Calx-beta domain of adhesion G-protein coupled receptor V1: nanobody interface notes

The binder covers one exposed strand of the target and the loops beside it. The strand offers its backbone for pairing and carries a mixture of side chains: an acid at one end, a lysine at the other, and small or greasy residues between them. The neighboring loops add two phenylalanines, a leucine and a methionine, so much of the surface is hydrophobic, with charge at its margins. The target is the Calx-beta domain of human adhesion G-protein coupled receptor V1, and the binder is a nanobody, a single antibody domain that reaches this surface mostly with its third loop, CDR3.

Everything here, structures and outcomes alike, is a structure model's opinion of the interface; nothing was measured at the bench. Each trial mutates the best design so far, and a variant replaces that design only if it is predicted to bind better.

Target sequence: QLIIIANDDAFGTLQLSAPIVRVAENHVGPIINVTRTGGAFADVSVKFKAVPITAIAGEDYSIASSDVVLLEGETSKAVPIYVINDIYPELEESFLVQLM

Starting nanobody sequence: QVQLQESGGGLVQAGGSLRLSCAASRSLGSNDEVNWYRQPPGMQRELVATITGGGSTDYADSVKGRFTISRDRARNTVYLQMNSLKPEDTGVYYCNAWIPTEYPYVKLGYWGQGTQVTVSS

In silico complex, binder last:
């Protein structure tokens, strides 16, 4: 999990909301957020990546955008990664989310 | 910190032209993206045009062929030339810039105050 130091203007620090998140394969909605602490001046955009471990992008999860944008004053925003619910029983699968 | 100031809005007849300006308080570099958005009355803000630091441009379908975004580096200004204006182009036009930070994958976004454009029939 990467922490980004803001420059001279109280832009805050960005980090993922949790180090580990477990969700069911039929989960709907956000999995993890980017949080902004220590300031919220200006809009901020940060890129992230999803690194497969046992899960496969496009089969087990999808990514709607490579960026997370927090507007001025926003302190939390969902990372646009979503679980894909398929019809086949599978063992627990995982991937890593990193702020770049 | 960057400050953006729009100007050039006003009242114009359909078929007419306006040029909007977005002046930046400091030099915009080769990696800075500048966008024009507009907010029609009672509607959500929508992207109109984009220019990258490298000069690549992109436009909303509704304005292609009529609007041109350009940059004057000497004046730290980005322009939106709006030709063949229609009543549906009416709205508040906002300048928006994304400025890189020392972190290569983190950018900061700034907005201007907006300038009113009214196109009468």
């Amino acid at each position: 999990q990467l922490i980004i130091i803001a420059n001279d203007d109280a832009f805050g620090t960005l980090q993922l909301s949790a180090p580990i998140v477990r969700v069911a394969e039929n989960h709907v909605g956000p999995i993890i957020n980017v949080t902004r602490t220590g300031g919220a001046f200006a809009d901020v955009s940060v890129k992230f990546k999803a690194v497969p471990i046992t899960a496969i992008a496009g089969e087990d999860y999808s990514i709607a955008s490579s960026d997370v944008v927090l507007l001025e004053g926003e302190t939390s925003k969902a990372v646009p990664i979503y679980v894909i619910n398929d019809i086949y029983p599978e063992l627990e699968e995982s991937f890593l989310v990193q702020l770049m | 910190q960057v400050q953006l100031q729009e100007s050039g809005g006003g009242l114009v007849q359909a078929g007419g032209s306006l040029r909007l300006s977005c002046a930046a308080s400091r030099s915009l570099g080769s990696n800075d993206e500048v966008n024009w958005y507009r907010q029609p009355p009672g509607m959500q803000r929508e992207l109109v045009a984009t220019i990258t630091g490298g000069g690549s441009t992109d436009y909303a379908d509704s304005v292609k062929g009529r609007f041109t975004i350009s940059r004057d580096r000497a004046r730290n200004t980005v322009y939106l030339q709006m030709n063949s204006l229609k009543p549906e182009d009416t709205g508040v036009y906002y300048c928006n810039a994304w400025i890189p930070t020392e972190y290569p994958y983190v950018k900061l976004g700034y907005w201007g105050q907006g300038t009113q454009v009214t196109v009468s029939s």

Both chains are numbered sequentially from their first residue, so the nanobody numbers do not follow an antibody scheme. On the target, the central strand runs through D43, V44, S45, V46 and K47, with L14 and V69 on nearby strands and F11, F41, A42, L71 and M100 in loops. In the starting design, binder residues Y105, K107 and G109 form backbone H-bonds with target K47, S45 and D43 respectively. Between and around them, W98 sits against D43, V44, S45 and V69, L108 against F11 and V44, V106 against V46, and Y103 against I4. Two framework residues help: Q1 touches F41, and W111 H-bonds to D43.

1. Trial 1 is Y110S, near the end of CDR3. In the starting design Y110 makes only light contact with target F11, F41 and A42. Y110S makes predicted binding weaker, and the best design so far stays as it was. The model has no placement for S110 that it trusts. Serine is small and polar, so it probably offers too little to a patch made of two phenylalanines and an alanine.

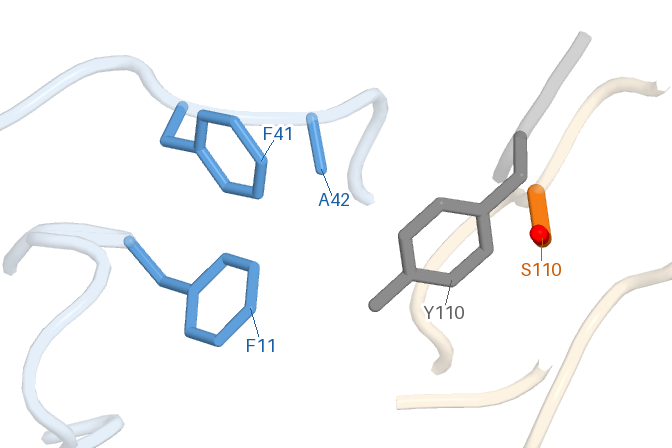
Y110S near target residues F11, F41 and A42, with the old side chain in gray, the new one in orange and the target's residues in blue. In every panel, a dashed line is a polar contact in that particular model; a bond that most other predictions lack is treated as absent in the text.

2. Trial 2 is Y103R, in the middle of CDR3. Y103 rests against target I4, away from the central strand. In terms of predicted binding, Y103R is an improvement over the best design so far, and it is carried forward. The new R103 gives up I4 and uses its side chain to H-bond to the backbone of M100. Nearby, T101 now touches F11 and V106 touches L14. A long, polar side chain that can reach a backbone group probably suits this edge better than the tyrosine did, though the added contacts of its neighbors may matter as much.

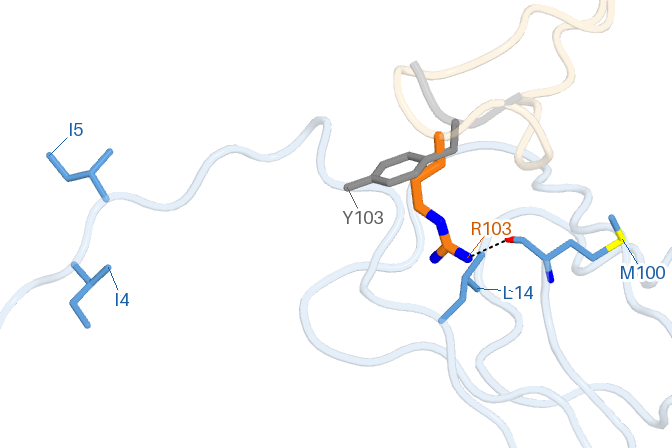
Y103R beside target residues I4, I5, L14 and M100.

3. Trial 3 is L108I/G109K, two adjacent CDR3 positions. L108 packs against target F11 and V44, while G109, having no side chain, contributes a backbone H-bond to D43. The double mutation likely disfavors complex formation, according to the model, and is not kept. I108 still covers F11 and V44, and K109 keeps the backbone bond while adding a salt bridge to D43. However, Q1 loses F41 and W111 loses its H-bond to D43. Those losses may outweigh the new charge pair, but the trial cannot say which mutation is responsible.

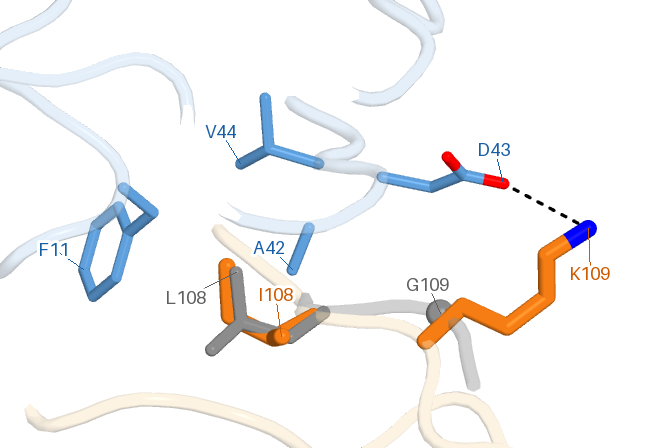
L108I/G109K against target residues F11, A42, D43 and V44.

4. Trial 4 is W98Q, at the start of CDR3. W98 is one of the broadest contacts in the interface, lying over target D43, V44, S45 and V69. Relative to the best design so far, predicted binding deteriorates sharply with W98Q, so W98 remains. Q98 has no reliable position in the model. Glutamine is smaller, polar and not aromatic, and it probably cannot replace the broad hydrophobic cover that tryptophan gives to V44 and V69.

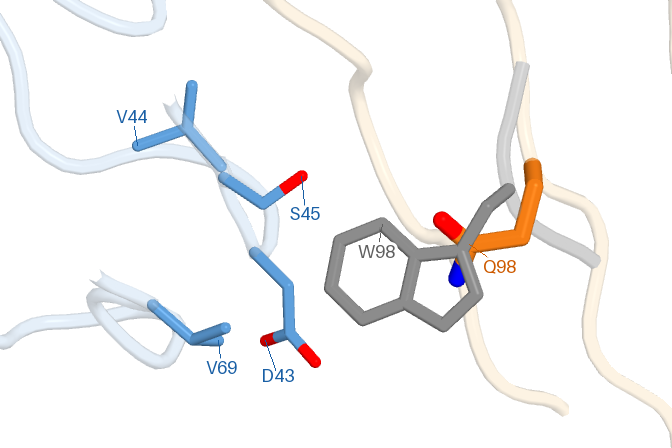
W98Q over target residues D43, V44, S45 and V69.

5. Trial 5 is K107N/L108F. K107 holds target S45 through a backbone H-bond, and L108 fills the space against F11 and V44. K107N/L108F was evaluated for its effect on binding to the target, and the predicted call is strongly unfavorable; neither mutation is kept. The model loses confidence in where both residues sit, so no new contacts can be read from it. Phenylalanine is bulkier than leucine and may not fit the same space, but K107N changes at the same time and the two effects cannot be separated.

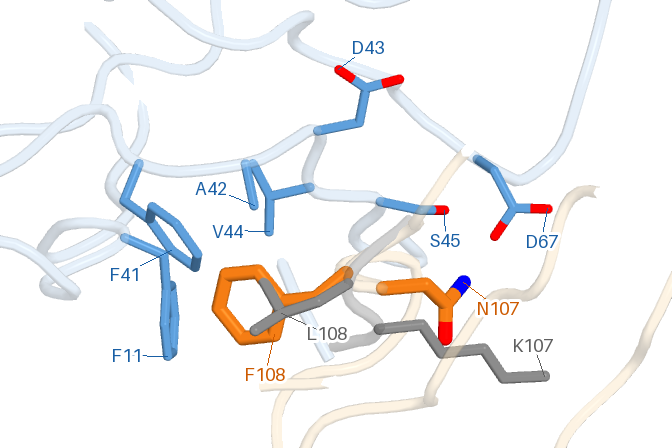
K107N/L108F laid onto the earlier design's pose, near target residues F11, F41, A42, D43, V44, S45 and D67.

6. Trial 6 is Y105W/K107S. Y105 both H-bonds to target K47 through its backbone and lays its ring against K47 and M100; K107 pairs with S45 through its backbone. Versus the best design so far, the Y105W/K107S variant is probably the weaker binder, and it is set aside. Both backbone bonds survive. W105 now touches L99 and M100 but no longer packs on K47, so the larger ring may be a poorer match for the lysine. K107S could also contribute, and the contacts do not settle it.

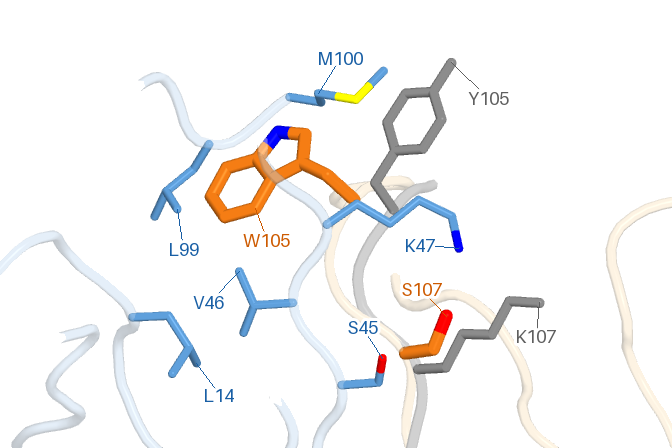
Y105W/K107S along target residues L14, S45, V46, K47, L99 and M100.

7. Trial 7 is Y110F, a return to the position of trial 1. In the current best design Y110 packs against target F41. Y110F makes predicted binding no different, and the tyrosine stays in the best design so far. F110 covers F41 and also reaches A42. The two side chains differ only by a hydroxyl group, which seems to be dispensable here, while the aromatic ring that both share still meets F41.

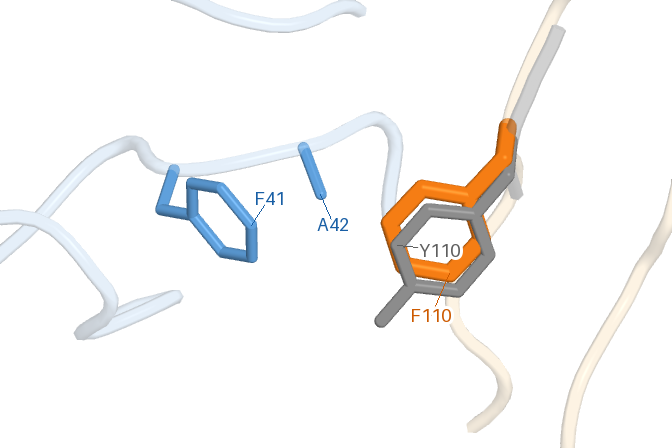
Y110F next to target residues F41 and A42.

8. Trial 8 is G109K/Y110I. G109 supplies the backbone H-bond to target D43, and Y110 packs on F41. In terms of predicted binding, G109K/Y110I is a large step backward from the best design so far, and it is dropped. K109 again keeps the backbone bond and forms a salt bridge with D43, as in trial 3, and again Q1 loses F41 and W111 loses D43. I110 has no lasting contact with the target. Isoleucine is hydrophobic but lacks an aromatic ring, which may be part of the problem; the share due to G109K is unknown.

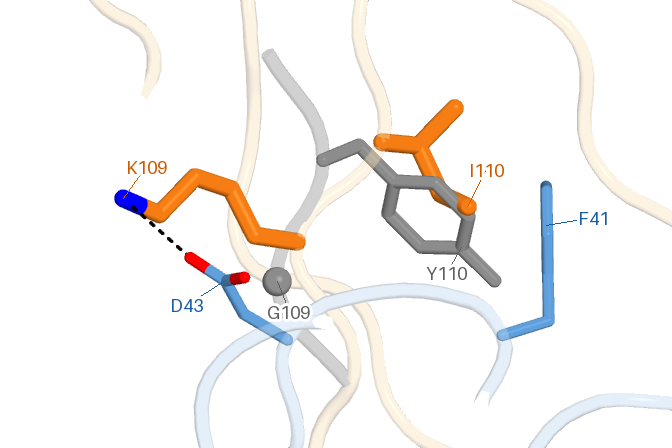
G109K/Y110I by target residues F41 and D43.

9. Trial 9 is T101S, a small change early in CDR3. T101 touches target F11, a contact that appeared along with Y103R. By the model's estimate, T101S likely disfavors complex formation, so T101 is retained. S101 still touches F11, and no other contact is reported to change. Serine lacks threonine's methyl group, so it probably gives the phenylalanine slightly less hydrophobic cover.

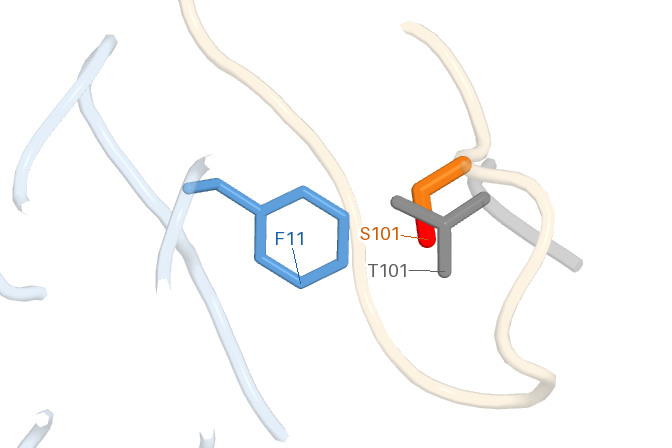
T101S facing target residue F11.

10. Trial 10 is R103M/L108G. R103 H-bonds to the backbone of target M100 with its side chain, and L108 packs on F11 and V44. Relative to the best design so far, predicted binding deteriorates badly with R103M/L108G, and both original residues stay. The model cannot place either new residue with confidence. Methionine lacks arginine's charge and H-bonding groups, and glycine has no side chain to cover F11 and V44, so both anchors are probably weakened. The trial does not show which loss matters more.

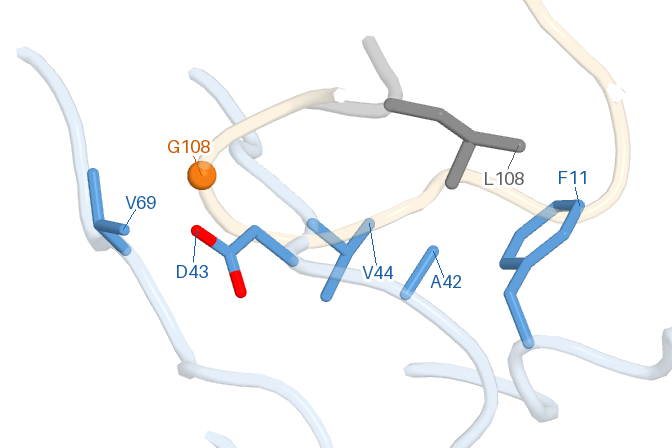
L108G, from the R103M/L108G variant, laid onto the earlier design's pose near target residues F11, A42, D43, V44 and V69.

11. Trial 11 is K107R/G109R. K107 and G109 each contribute a backbone H-bond, to target S45 and D43 respectively, and neither has a side-chain contact with the target. K107R/G109R was evaluated for its effect on binding to the target, and the predicted call is favorable; both arginines are carried forward. The two backbone bonds remain, and R109 adds packing and a salt bridge to D43. Opposite charges make that a natural pairing. This time no contact is reported lost by Q1 or W111, unlike the two trials with K109. R107 gains no listed side-chain contact, so its share of the benefit is unclear.

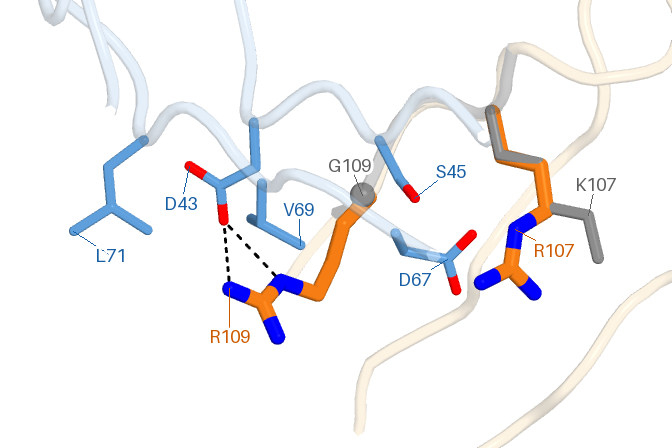
K107R/G109R near target residues D43, S45, D67, V69 and L71.

12. Trial 12 is R109A/Y110F. R109 now holds target D43 by a backbone H-bond, packing and a salt bridge, while Y110 packs on F41. Versus the best design so far, the R109A/Y110F variant is probably a much weaker binder, and it is rejected. Neither A109 nor F110 has a dependable position. Alanine is uncharged and cannot form the salt bridge to D43, which is the likelier source of the damage, since Y110F alone was neutral in trial 7, though that was before R109 was present.

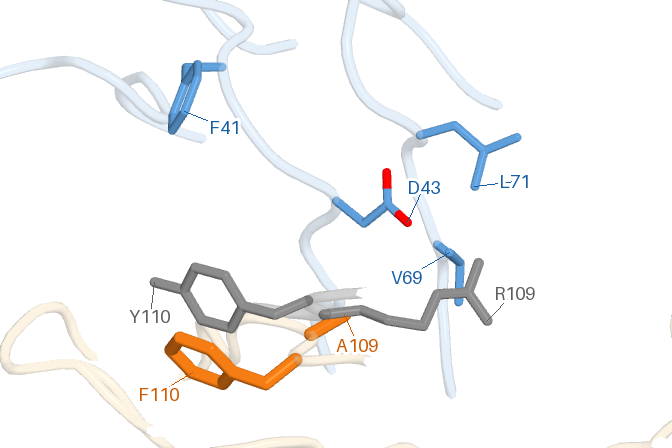
R109A/Y110F around target residues F41, D43, V69 and L71.

13. Trial 13 is Y105V/R109I. Y105 pairs with the backbone of target K47 and packs on K47 and M100; R109 engages D43 through backbone and side chain. Y105V/R109I makes predicted binding much weaker, so Y105 and R109 both stay. The model is unsure of the position of either replacement. Valine removes the aromatic ring and isoleucine removes the charge that answered D43. Both losses probably hurt, but they were made together and cannot be weighed separately.

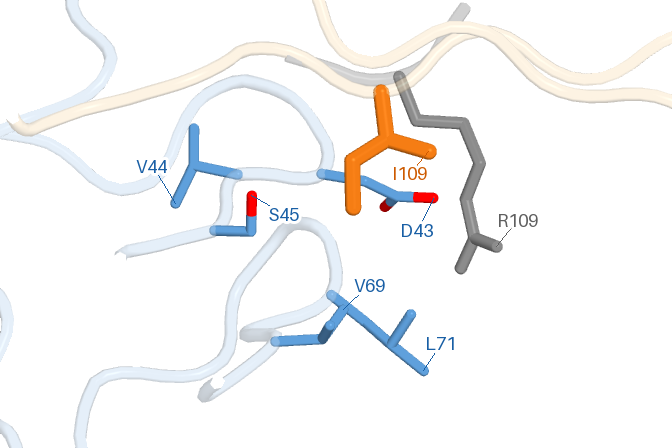
R109I, from the Y105V/R109I variant, near target residues D43, V44, S45, V69 and L71.

14. Trial 14 is Y105P, a single mutation at the residue that meets target K47 and M100 by packing and K47 by a backbone H-bond. In terms of predicted binding, Y105P is a large step backward from the best design so far, and it is discarded. P105 still packs on M100, but the backbone bond and the packing on K47 are gone. R103 picks up a contact with F11, which evidently does not compensate. Proline's ring restricts the backbone, so it is probably ill suited to a stretch that pairs with a strand.

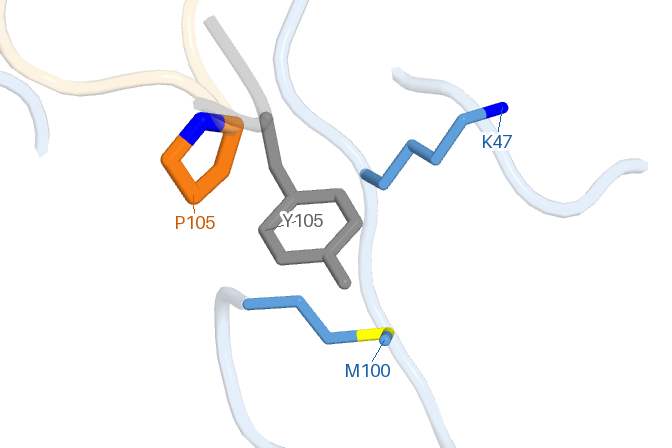
Y105P at target residues K47 and M100.

15. Trial 15 is R107T/R109Q. R107 keeps the backbone H-bond to target S45, and R109 has its backbone H-bond, packing and salt bridge with D43. The model's view is that R107T/R109Q likely disfavors complex formation, and strongly; the two arginines stay. Neither T107 nor Q109 is placed with confidence. Glutamine is polar but uncharged, so it cannot form a salt bridge with D43, a plausible reason for part of the loss. What R107T adds to it is not isolated.

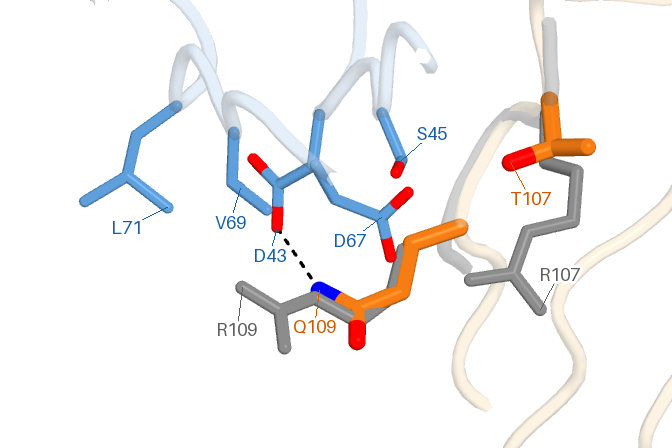
R107T/R109Q near target residues D43, S45, D67, V69 and L71.

16. Trial 16 is R103Y/Y105D. R103 H-bonds to the backbone of target M100, and Y105 covers K47 and M100 while pairing with the K47 backbone. Relative to the best design so far, predicted binding deteriorates greatly with R103Y/Y105D, and the pair is not adopted. Y103 packs on F11 instead of bonding to M100. D105 retains every contact listed for Y105, so the contact list alone does not explain the size of the drop. Undoing Y103R, a gain in trial 2, probably costs something, and a small acid is a poor stand-in for an aromatic ring.

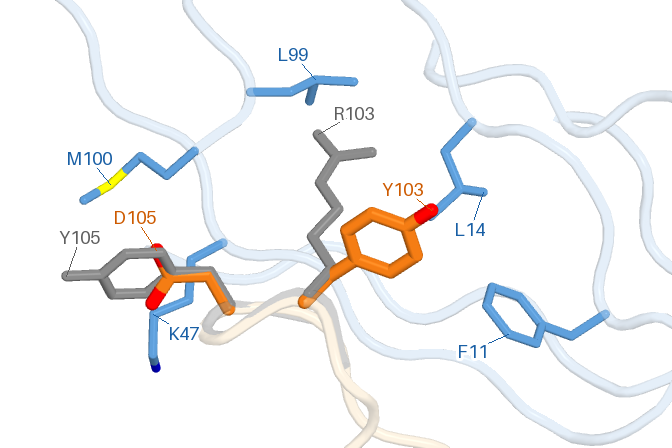
R103Y/Y105D near target residues F11, L14, K47, L99 and M100.

17. Trial 17 is Y105R, which tests a long, positively charged side chain at the same position, again over target K47 and M100. Y105R was evaluated for its effect on binding to the target, and the predicted call is unfavorable; Y105 remains. R105 keeps the backbone H-bond to K47 and still packs on K47 and M100, so the contacts do not show what went wrong. The loss of the aromatic ring is the simplest guess.

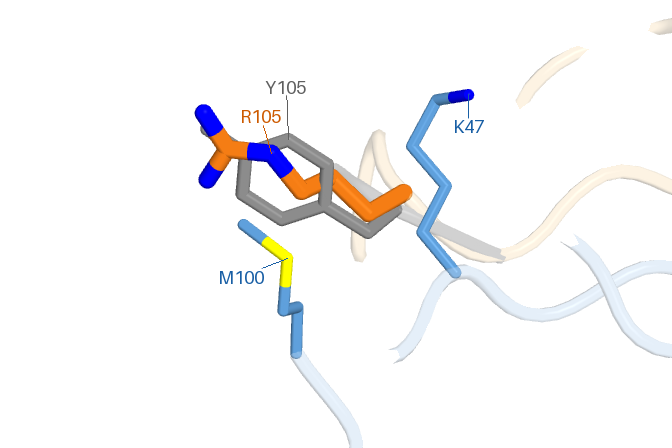
Y105R over target residues K47 and M100.

18. Trial 18 is N31D/Y110F. N31, in the first loop (CDR1), has no steady contact with the target, and Y110 packs on target F41. Versus the best design so far, the N31D/Y110F variant is probably the stronger binder, and both mutations are carried forward. F110 covers F41 and A42, and V106 gains F11, while W98 gives up V44. D31 still does not touch the target. The contacts do not explain the gain cleanly: Y110F alone was neutral in trial 7, but in an earlier design, so the credit cannot be assigned to either mutation.

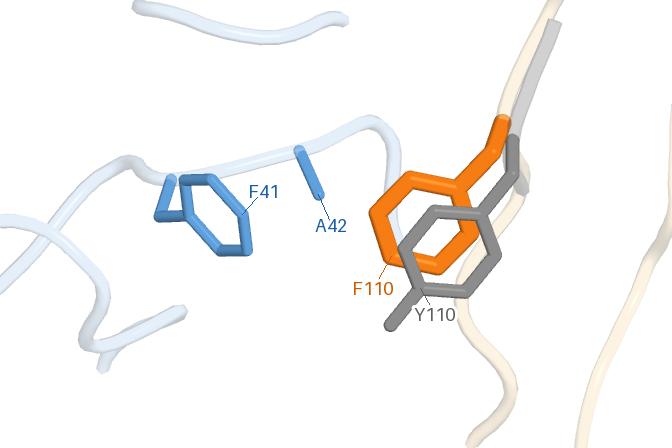
Y110F, from the N31D/Y110F variant, beside target residues F41 and A42.

19. Trial 19 is Y105E/L108S. Y105 makes its usual contacts with target K47 and M100, and L108 packs on F11 and V44. Y105E/L108S makes predicted binding much weaker, and the best design so far is unchanged. E105 keeps the backbone bond to K47 and touches V46 and M100, but S108 reaches only F11. The surroundings shift too: T101 and V106 lose F11, F110 trades F41 for F11, W98 regains V44, and R103 H-bonds to the backbone of L14. Replacing a ring and a greasy side chain with an acid and a small polar residue probably weakens the hydrophobic cover, with neither mutation singled out.

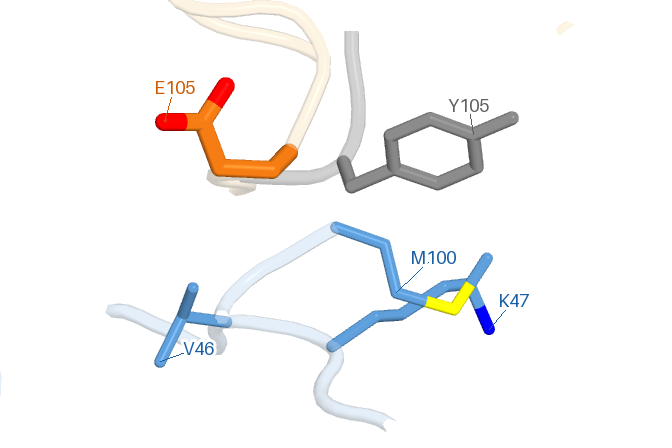
Y105E, from the Y105E/L108S variant, near target residues V46, K47 and M100.

The overall best design is the one from trial 18, which carries N31D, Y103R, K107R, G109R and Y110F. It is predicted to bind far better than the starting nanobody, and the model is confident in its interface.

Final nanobody sequence: QVQLQESGGGLVQAGGSLRLSCAASRSLGSDDEVNWYRQPPGMQRELVATITGGGSTDYADSVKGRFTISRDRARNTVYLQMNSLKPEDTGVYYCNAWIPTERPYVRLRFWGQGTQVTVSS

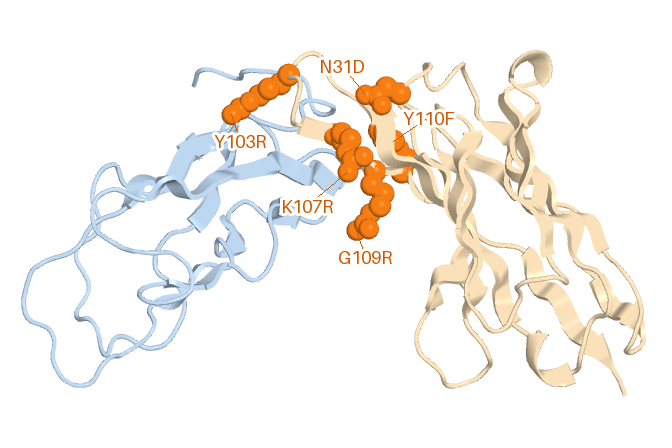
The whole final complex, with the target in pale blue, the binder in pale orange and the side chains that differ from the start as orange spheres.

What this target wants from a binder, as far as the predictions go, is a CDR3 stretch that pairs with the D43 to K47 strand and hydrophobic side chains that cover its surroundings. Binder positions 105, 107 and 109 supply the backbone H-bonds. At 105 the predictions favor tyrosine: proline and arginine each lose on their own, and tryptophan, valine, aspartate and glutamate all lose in pairs. Keeping the backbone bond is not enough there, since R105 keeps it and still falls behind.

Position 109 faces the acid D43, and arginine is favored. Alanine, isoleucine and glutamine lose in pairs, which fits a need for positive charge. Lysine forms the same salt bridge but also sits in losing pairs, where Q1 and W111 let go of the target, so charge alone is no guarantee. Arginine at 107 arrived with R109 and has no side-chain contact to explain a benefit; asparagine, serine and threonine there were tried only in losing pairs.

For hydrophobic cover, the predictions favor keeping tryptophan at 98, where glutamine alone is very costly, and leucine at 108, although every replacement there came with a second mutation. Position 110 favors an aromatic ring against F41: tyrosine and phenylalanine are equivalent when compared directly, and serine is worse. Threonine at 101 is preferred to serine beside F11. Position 103 favors arginine, which can reach the backbone of M100. N31D belongs to a winning pair, but its own value remains open.

The things to avoid are small or polar residues where the binder covers F11, F41, V44 and V69, proline in the pairing stretch, and an uncharged residue opposite D43 once arginine is there.